Mutating a minibinder against a MarR family regulator

The starting design was an 89-residue minibinder that laid its first two helices against a MarR family transcriptional regulator from Mycobacteriales. It covered a largely hydrophobic surface, with salt bridges along one side. All structures and changes in binding described here came from computation, and none was measured in the lab.

Target sequence: MSDAARQLGDTLRAPLPAAFERLTDSELTELDRLLHDALRRHAANLDAAIDTSLDYVPRLMRPAVKKALGL

Starting design: SSAERAERLKKAKAIFLILEILVKKGGGDVKKFKRAFKLLKKVVPELKPDEILALADQLKKLAKQTKAKNLSKEVNSAAKDLEEIAKAS

Modelled complex:
Amino acid sequence: MSDAARQLGDTLRAPLPAAFERLTDSELTELDRLLHDALRRHAANLDAAIDTSLDYVPRLMRPAVKKALGL
Amino acid sequence: SSAERAERLKKAKAIFLILEILVKKGGGDVKKFKRAFKLLKKVVPELKPDEILALADQLKKLAKQTKAKNLSKEVNSAAKDLEEIAKAS
């Protein structure tokens, strides 16, 4: 398993299936960047909303929300 | 075998998860979704036709949940592409 495949699996928080090894390292890196950009942008927006609107997010769910978003 | 089917299901789940993240968290960006789908189509032929059709159905449901109209149309187009791939396999 290449480093690019491992990084993509880390971004997804799931083991990357062997079939994704048919993609080149460049292609896997591009997928990872597309995901990372989306997850980072969403996490930044969500953190700003959570910081100003904590009353709308139940306390027990807040860590799970951050974890699902890659924070 | 049962192990091989489990691996194919993991592949289908990973494909859908990547596309779902881009749709729900990508801010309506059609270009990034199209690019990711083009890359992921290289993995799709390893799935069985019924598994490809199930993935297409998942994308159709995702498109219905998608408020950005241009992105929703693109997700539906991707689902139709998957249906064509399943017919050809």

On the binder's first helix, Ile18, Ile21 and Leu22 gathered around the target's Leu35, while Ala14 and Ile15 met its Phe20. On the second, Leu39 and Leu40 covered the target's Leu31, and Arg35, Lys42 and Glu46 paired with its Glu30, Glu27 and Arg22, respectively.

Mutating the binder's arginine 35 to tryptophan likely disfavored complex formation relative to the starting design. Arginine had lain against the target's Leu34 and formed a salt bridge with its Glu30. Tryptophan cannot supply that charge, a plausible cost, although the variant could not be placed reliably on the target.

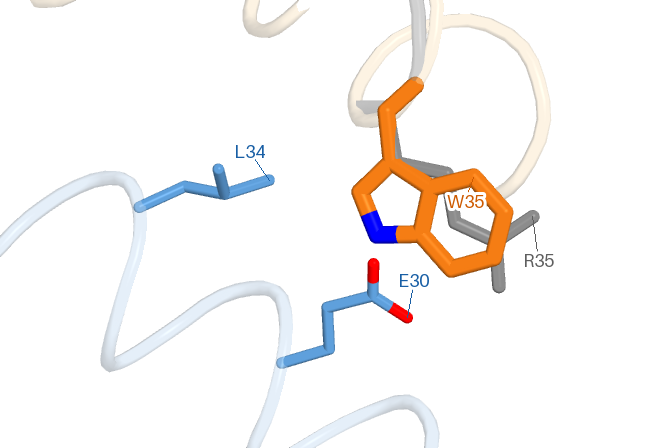
Arginine 35 (gray) to tryptophan (orange), overlaid on the earlier pose, with the target's Glu30 and Leu34 in blue. Dashes in these pictures mark polar contacts in a single prediction; the text goes by what most predictions agree on, which may be fewer bonds.

The next variant carried arginine 35 to glutamate and alanine 36 to isoleucine, and was predicted to bind far less well than the start. Its position on the target was uncertain. Glutamate may have repelled the target's Glu30, and isoleucine may have crowded its Leu31 and Leu34, which alanine had only grazed. The two effects could not be separated.

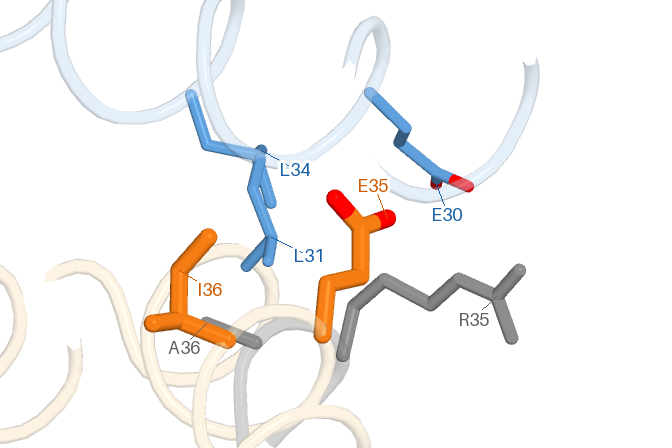
Arginine 35 to glutamate and alanine 36 to isoleucine, overlaid on the earlier pose, with target Glu30, Leu31 and Leu34.

Lysine 11 to valine, compared with the start, was predicted to reduce affinity sharply. This first-helix lysine had rested on the target's Pro17 and Ala19, where a loop meets a helix. No dependable arrangement emerged with valine, and the old contacts alone did not explain the loss.

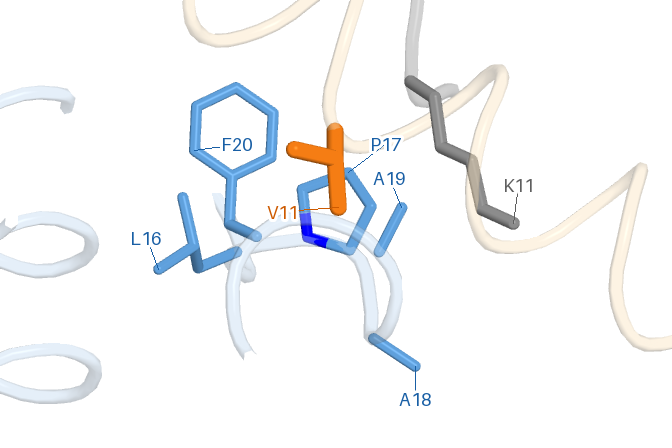
Lysine 11 to valine, overlaid on the earlier pose, with target Pro17, Ala19 and Phe20.

Leucine 39 to tryptophan likely made complex formation much less favorable. From the second helix, leucine had fitted among the target's Glu27, Glu30 and Leu31. The large indole ring may not fit that space, though the modelled complex was too uncertain to show a clash.

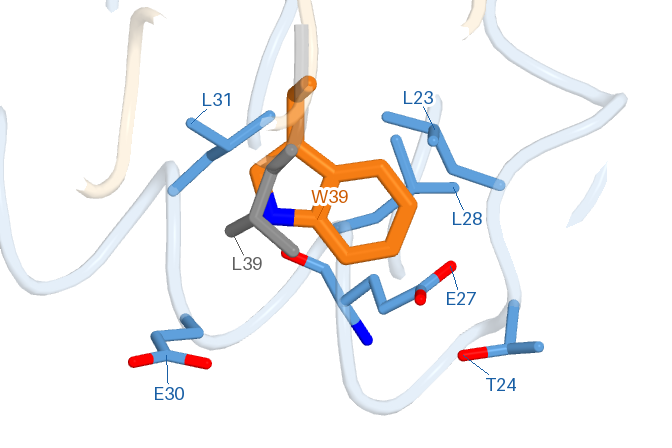
Leucine 39 to tryptophan, overlaid on the earlier pose, with target Glu27, Glu30 and Leu31.

A binder carrying lysine 32 to alanine and arginine 35 to lysine fell far short of the start in predicted binding. Both original side chains had touched the target's Leu34, with Lys32 near its Arg41 and Arg35 paired with its Glu30. Lysine keeps arginine's charge but has less reach and fewer hydrogen-bond donors, which may have mattered. The new contacts were unresolved, and neither mutation could be blamed alone.

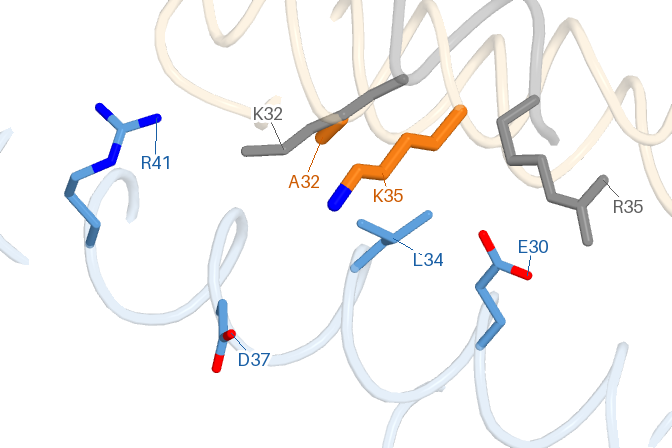
Lysine 32 to alanine and arginine 35 to lysine, with target Glu30, Leu34, Asp37 and Arg41.

Against the starting design, isoleucine 21 to tryptophan was expected to lower affinity greatly. Isoleucine had nestled against the target's Leu35 and Leu39, whereas the variant found no convincing placement. Both side chains are hydrophobic, so size or shape was the likelier problem.

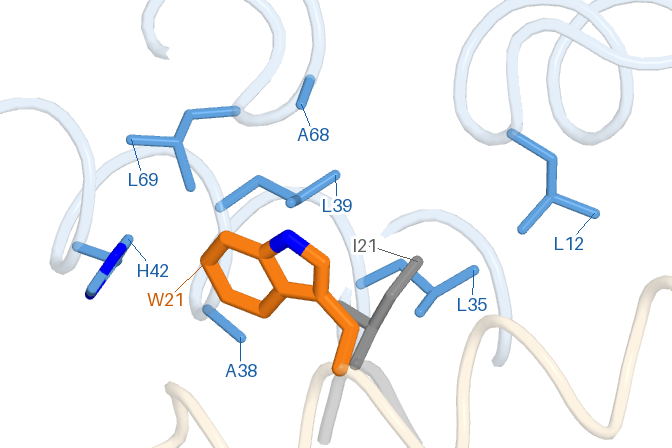
Isoleucine 21 to tryptophan, overlaid on the earlier pose, with target Leu35, Ala38, Leu39 and His42.

Leucine 39 to lysine likely disfavored the complex strongly. Lysine could in principle pair with the target's Glu27 or Glu30, but no trustworthy structure supported that. Leucine's nonpolar contact with their carbon stems and with the target's Leu31 seemed to be worth more than an opposite charge.

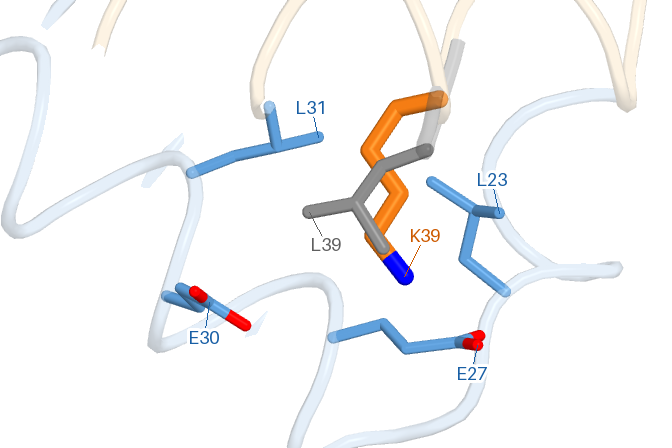
Leucine 39 to lysine, overlaid on the earlier pose, with target Leu23, Glu27, Glu30 and Leu31.

With leucine 39 to alanine, the binder was predicted to underperform the start by a wide margin. It had no well-defined placement, and a lone methyl group probably left the space over the target's Leu31 unfilled. Larger, charged and smaller replacements had now all fared poorly here.

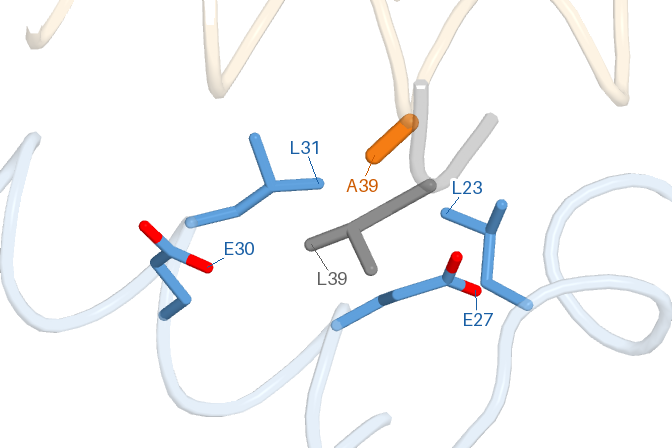
Leucine 39 to alanine, with target Leu23, Glu27, Glu30 and Leu31.

Leucine 22 to valine was computed to reduce affinity relative to the start, which remained the best design so far. Leucine had reached the target's Leu34 and Leu35. The shorter valine may have loosened that packing, although its contacts could not be established.

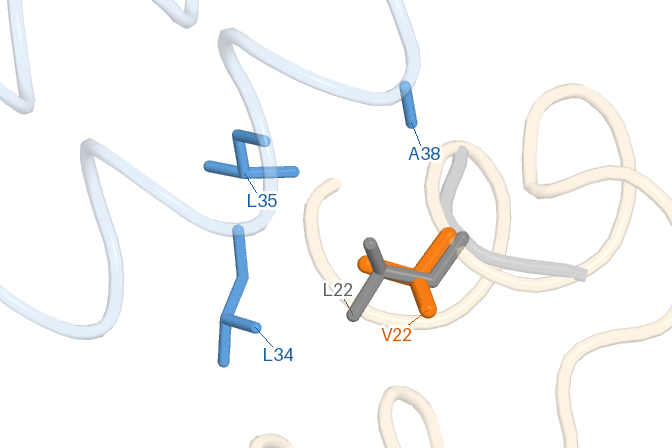
Leucine 22 to valine, overlaid on the earlier pose, with target Leu34, Leu35 and Ala38.

Alanine 14 to threonine likely favored complex formation, and this variant became the best design so far. Threonine touched the same target residues as alanine, Pro17 and Phe20. Its slightly greater bulk may have filled the space beside those two rings more snugly, improving an existing contact without adding a partner.

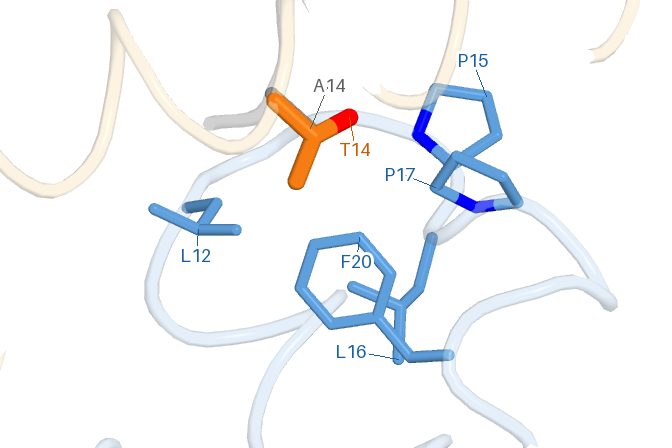
Alanine 14 to threonine, with target Leu12, Pro17 and Phe20.

The next variant added leucine 17 to arginine and lysine 32 to alanine, and outperformed the Thr14 design in predicted binding. Both mutations were kept. Arginine still lay against the target's Leu12, as leucine had. Lys32 had touched the target's Leu34 and Asp37 but sat near its positively charged Arg41, while alanine merely brushed Leu34. Relief of charge repulsion was a plausible benefit, though this pair alone could not assign the credit.

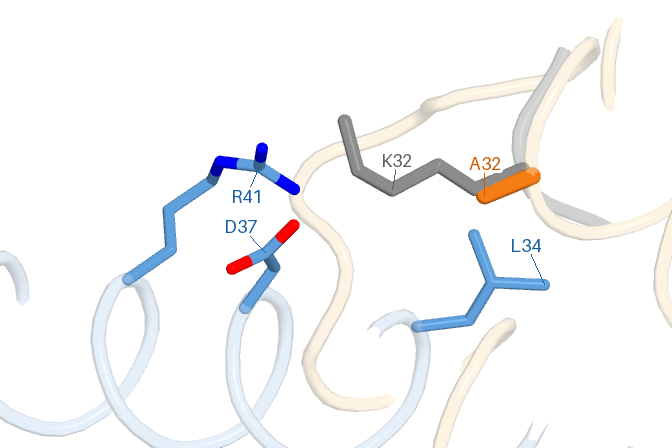
Lysine 32 to alanine, with target Leu34, Asp37 and Arg41.

Lysine 11 to threonine, compared with the best design so far, was predicted to enhance affinity greatly and was carried forward. The residue touched the target's Ala19 both before and after, so the contacts did not explain the gain. Similarly shaped valine had fared badly, which hints at a role for threonine's hydroxyl, but valine had been tried in a different background.

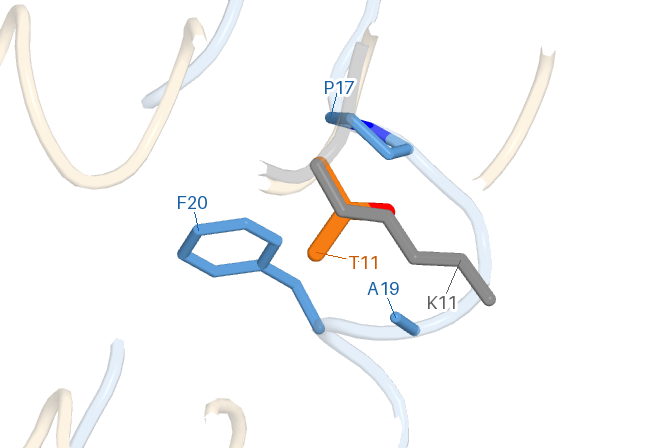
Lysine 11 to threonine, with target Pro17, Ala19 and Phe20.

Made on this Thr11 design, alanine 32 to glutamine with leucine 39 to serine likely hindered complex formation severely. The binder could no longer be positioned with confidence. Small, polar serine would give up leucine's packing against the target's Glu27, Glu30 and Leu31, in keeping with the earlier losses there, but glutamine may also have contributed.

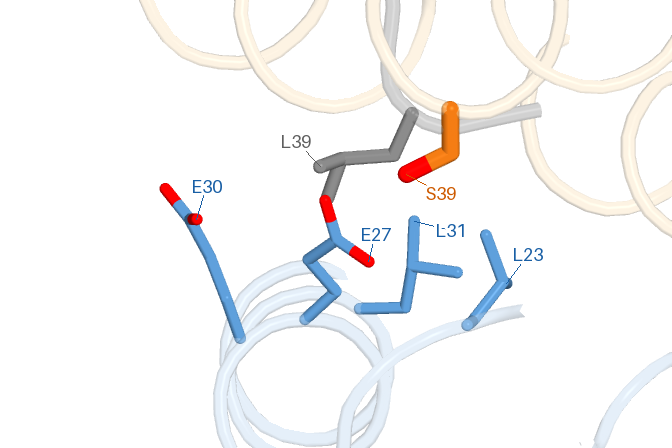
Leucine 39 to serine, with target Leu23, Glu27, Glu30 and Leu31.

The binder carrying threonine 14 to tryptophan was predicted to bind less well than the best design so far. Tryptophan kept the contacts with the target's Pro17 and Phe20, spread onto its Leu8, Leu12 and neighboring residues, and hydrogen-bonded to its Pro15 backbone. However, the binder's Ile15 lost contact with the target's Phe20. The ring may have gained its extra reach by disturbing better packing next door.

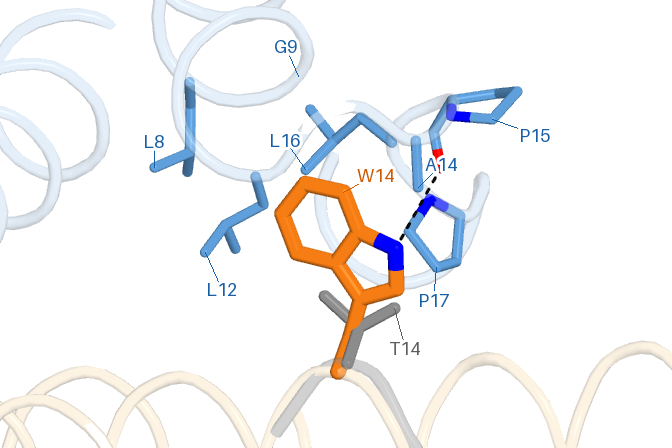
Threonine 14 to tryptophan, with target Leu8, Leu12, Pro15 and Pro17.

Returning alanine 32 to lysine was expected to cut affinity steeply from that of the best design so far. Lysine regained its contacts with the target's Leu34 and Asp37, and again came close to its Arg41. This single mutation isolated the value of Ala32 in this background and suggested that repulsion outweighed the added packing.

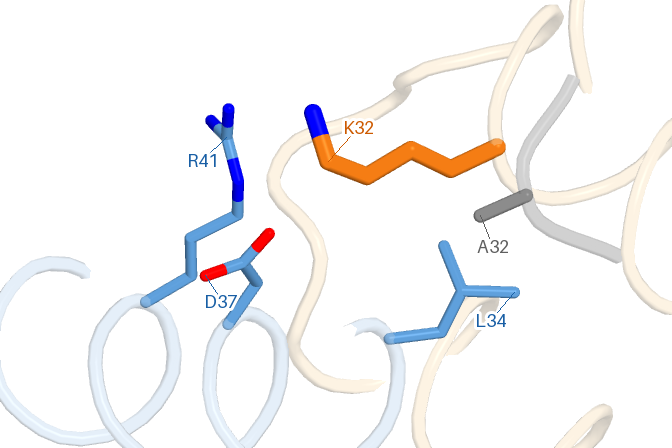
Alanine 32 to lysine, with target Leu34, Asp37 and Arg41.

Isoleucine 18 to glutamine with leucine 22 to valine likely left complex formation about the same, and the pair was not kept. Glutamine still met the target's Leu12 and Leu35, but both it and the binder's Ile15 were out of contact with the target's Phe20. Valine lost the target's Leu34 and only skimmed its Leu35 and Ala38, while the binder's Lys25 gained a contact with that alanine. Why so much lost packing was tolerated remained unclear.

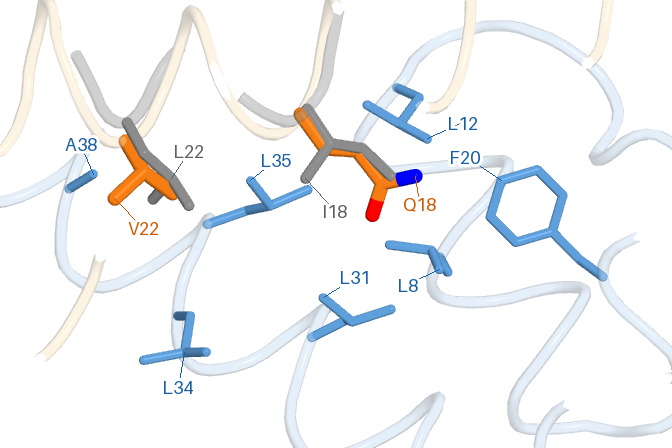
Isoleucine 18 to glutamine and leucine 22 to valine, with target Leu12, Phe20, Leu34, Leu35 and Ala38.

A variant with glutamate 7 to aspartate and isoleucine 18 to leucine trailed far behind the best design so far in predicted binding, and gave no reliable complex. Glu7 had hydrogen-bonded to the backbone of the target's Ala18, which the shorter aspartate might not reach. Leucine's different branching might also fit poorly among the target's Leu12, Phe20 and Leu35. Either conservative mutation could have been responsible.

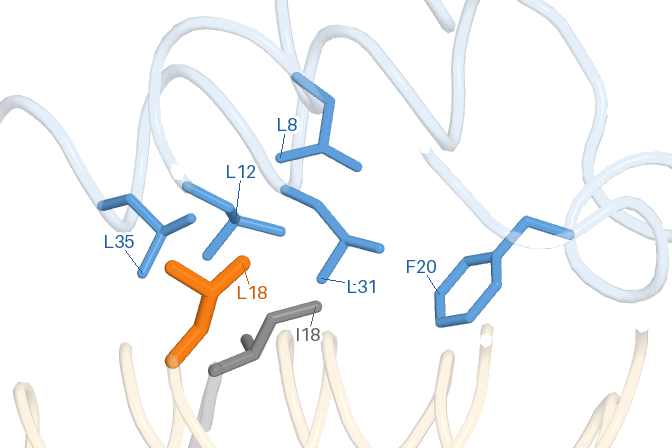
Isoleucine 18 to leucine, overlaid on the earlier pose, with target Leu12, Phe20 and Leu35.

Leucine 22 to tryptophan, compared with the best design so far, was predicted to reduce affinity greatly. Tryptophan retained leucine's contacts with the target's Leu34 and Leu35 and added its Ala38. Lost contacts therefore did not explain the result, though the bulky ring may have strained the fit between helices.

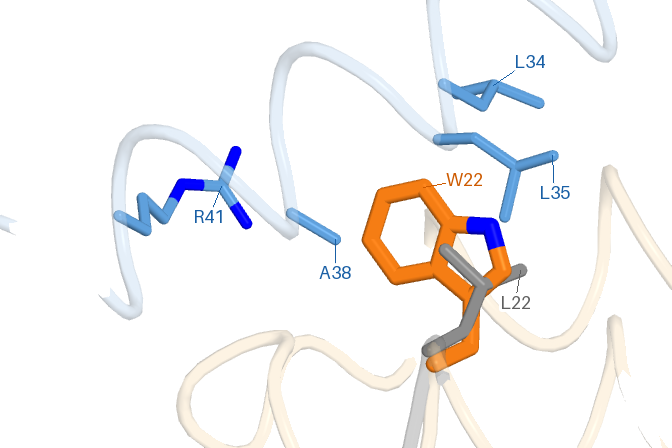
Leucine 22 to tryptophan, with target Leu34, Leu35, Ala38 and Arg41.

The best design overall combined lysine 11 to threonine, alanine 14 to threonine, leucine 17 to arginine and lysine 32 to alanine. It was predicted to bind far better than the start, with a confidently modelled interface.

Final design: SSAERAERLKTAKTIFRILEILVKKGGGDVKAFKRAFKLLKKVVPELKPDEILALADQLKKLAKQTKAKNLSKEVNSAAKDLEEIAKAS

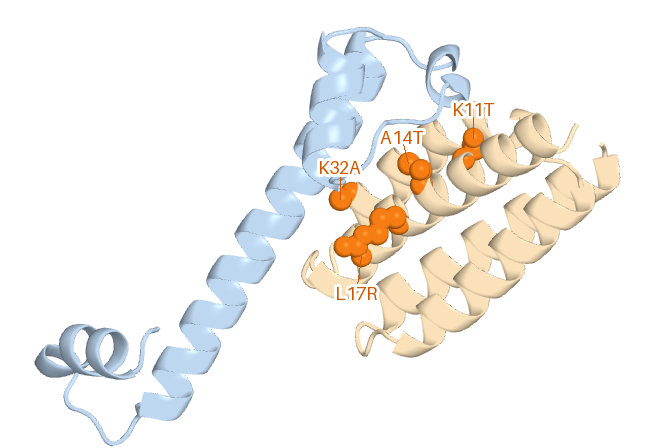
The final complex, with the target pale blue, the binder pale orange and the mutated side chains as orange spheres.

The predictions favored a binder that covered the target's Phe20, Leu31, Leu34 and Leu35 with medium-sized aliphatic side chains. The evidence was clearest for the binder's Leu39, with support for Ile21 and Leu22 and a mixed picture for Ile18. Its Ile15, Leu40 and Val43 completed that surface but were never varied. Around this core, the favored design paired its Asp29, Arg35, Lys42 and Glu46 with the target's Arg41, Glu30, Glu27 and Arg22, respectively, although only Arg35 was tested.

The predictions also favored threonine at binder positions 11 and 14 and, with Arg35 retained, a small neutral alanine at 32. They argued against placing lysine near the target's Arg41, replacing the binder's Leu39 or Arg35, or introducing tryptophan at any position where it was tried, even where it touched more of the target.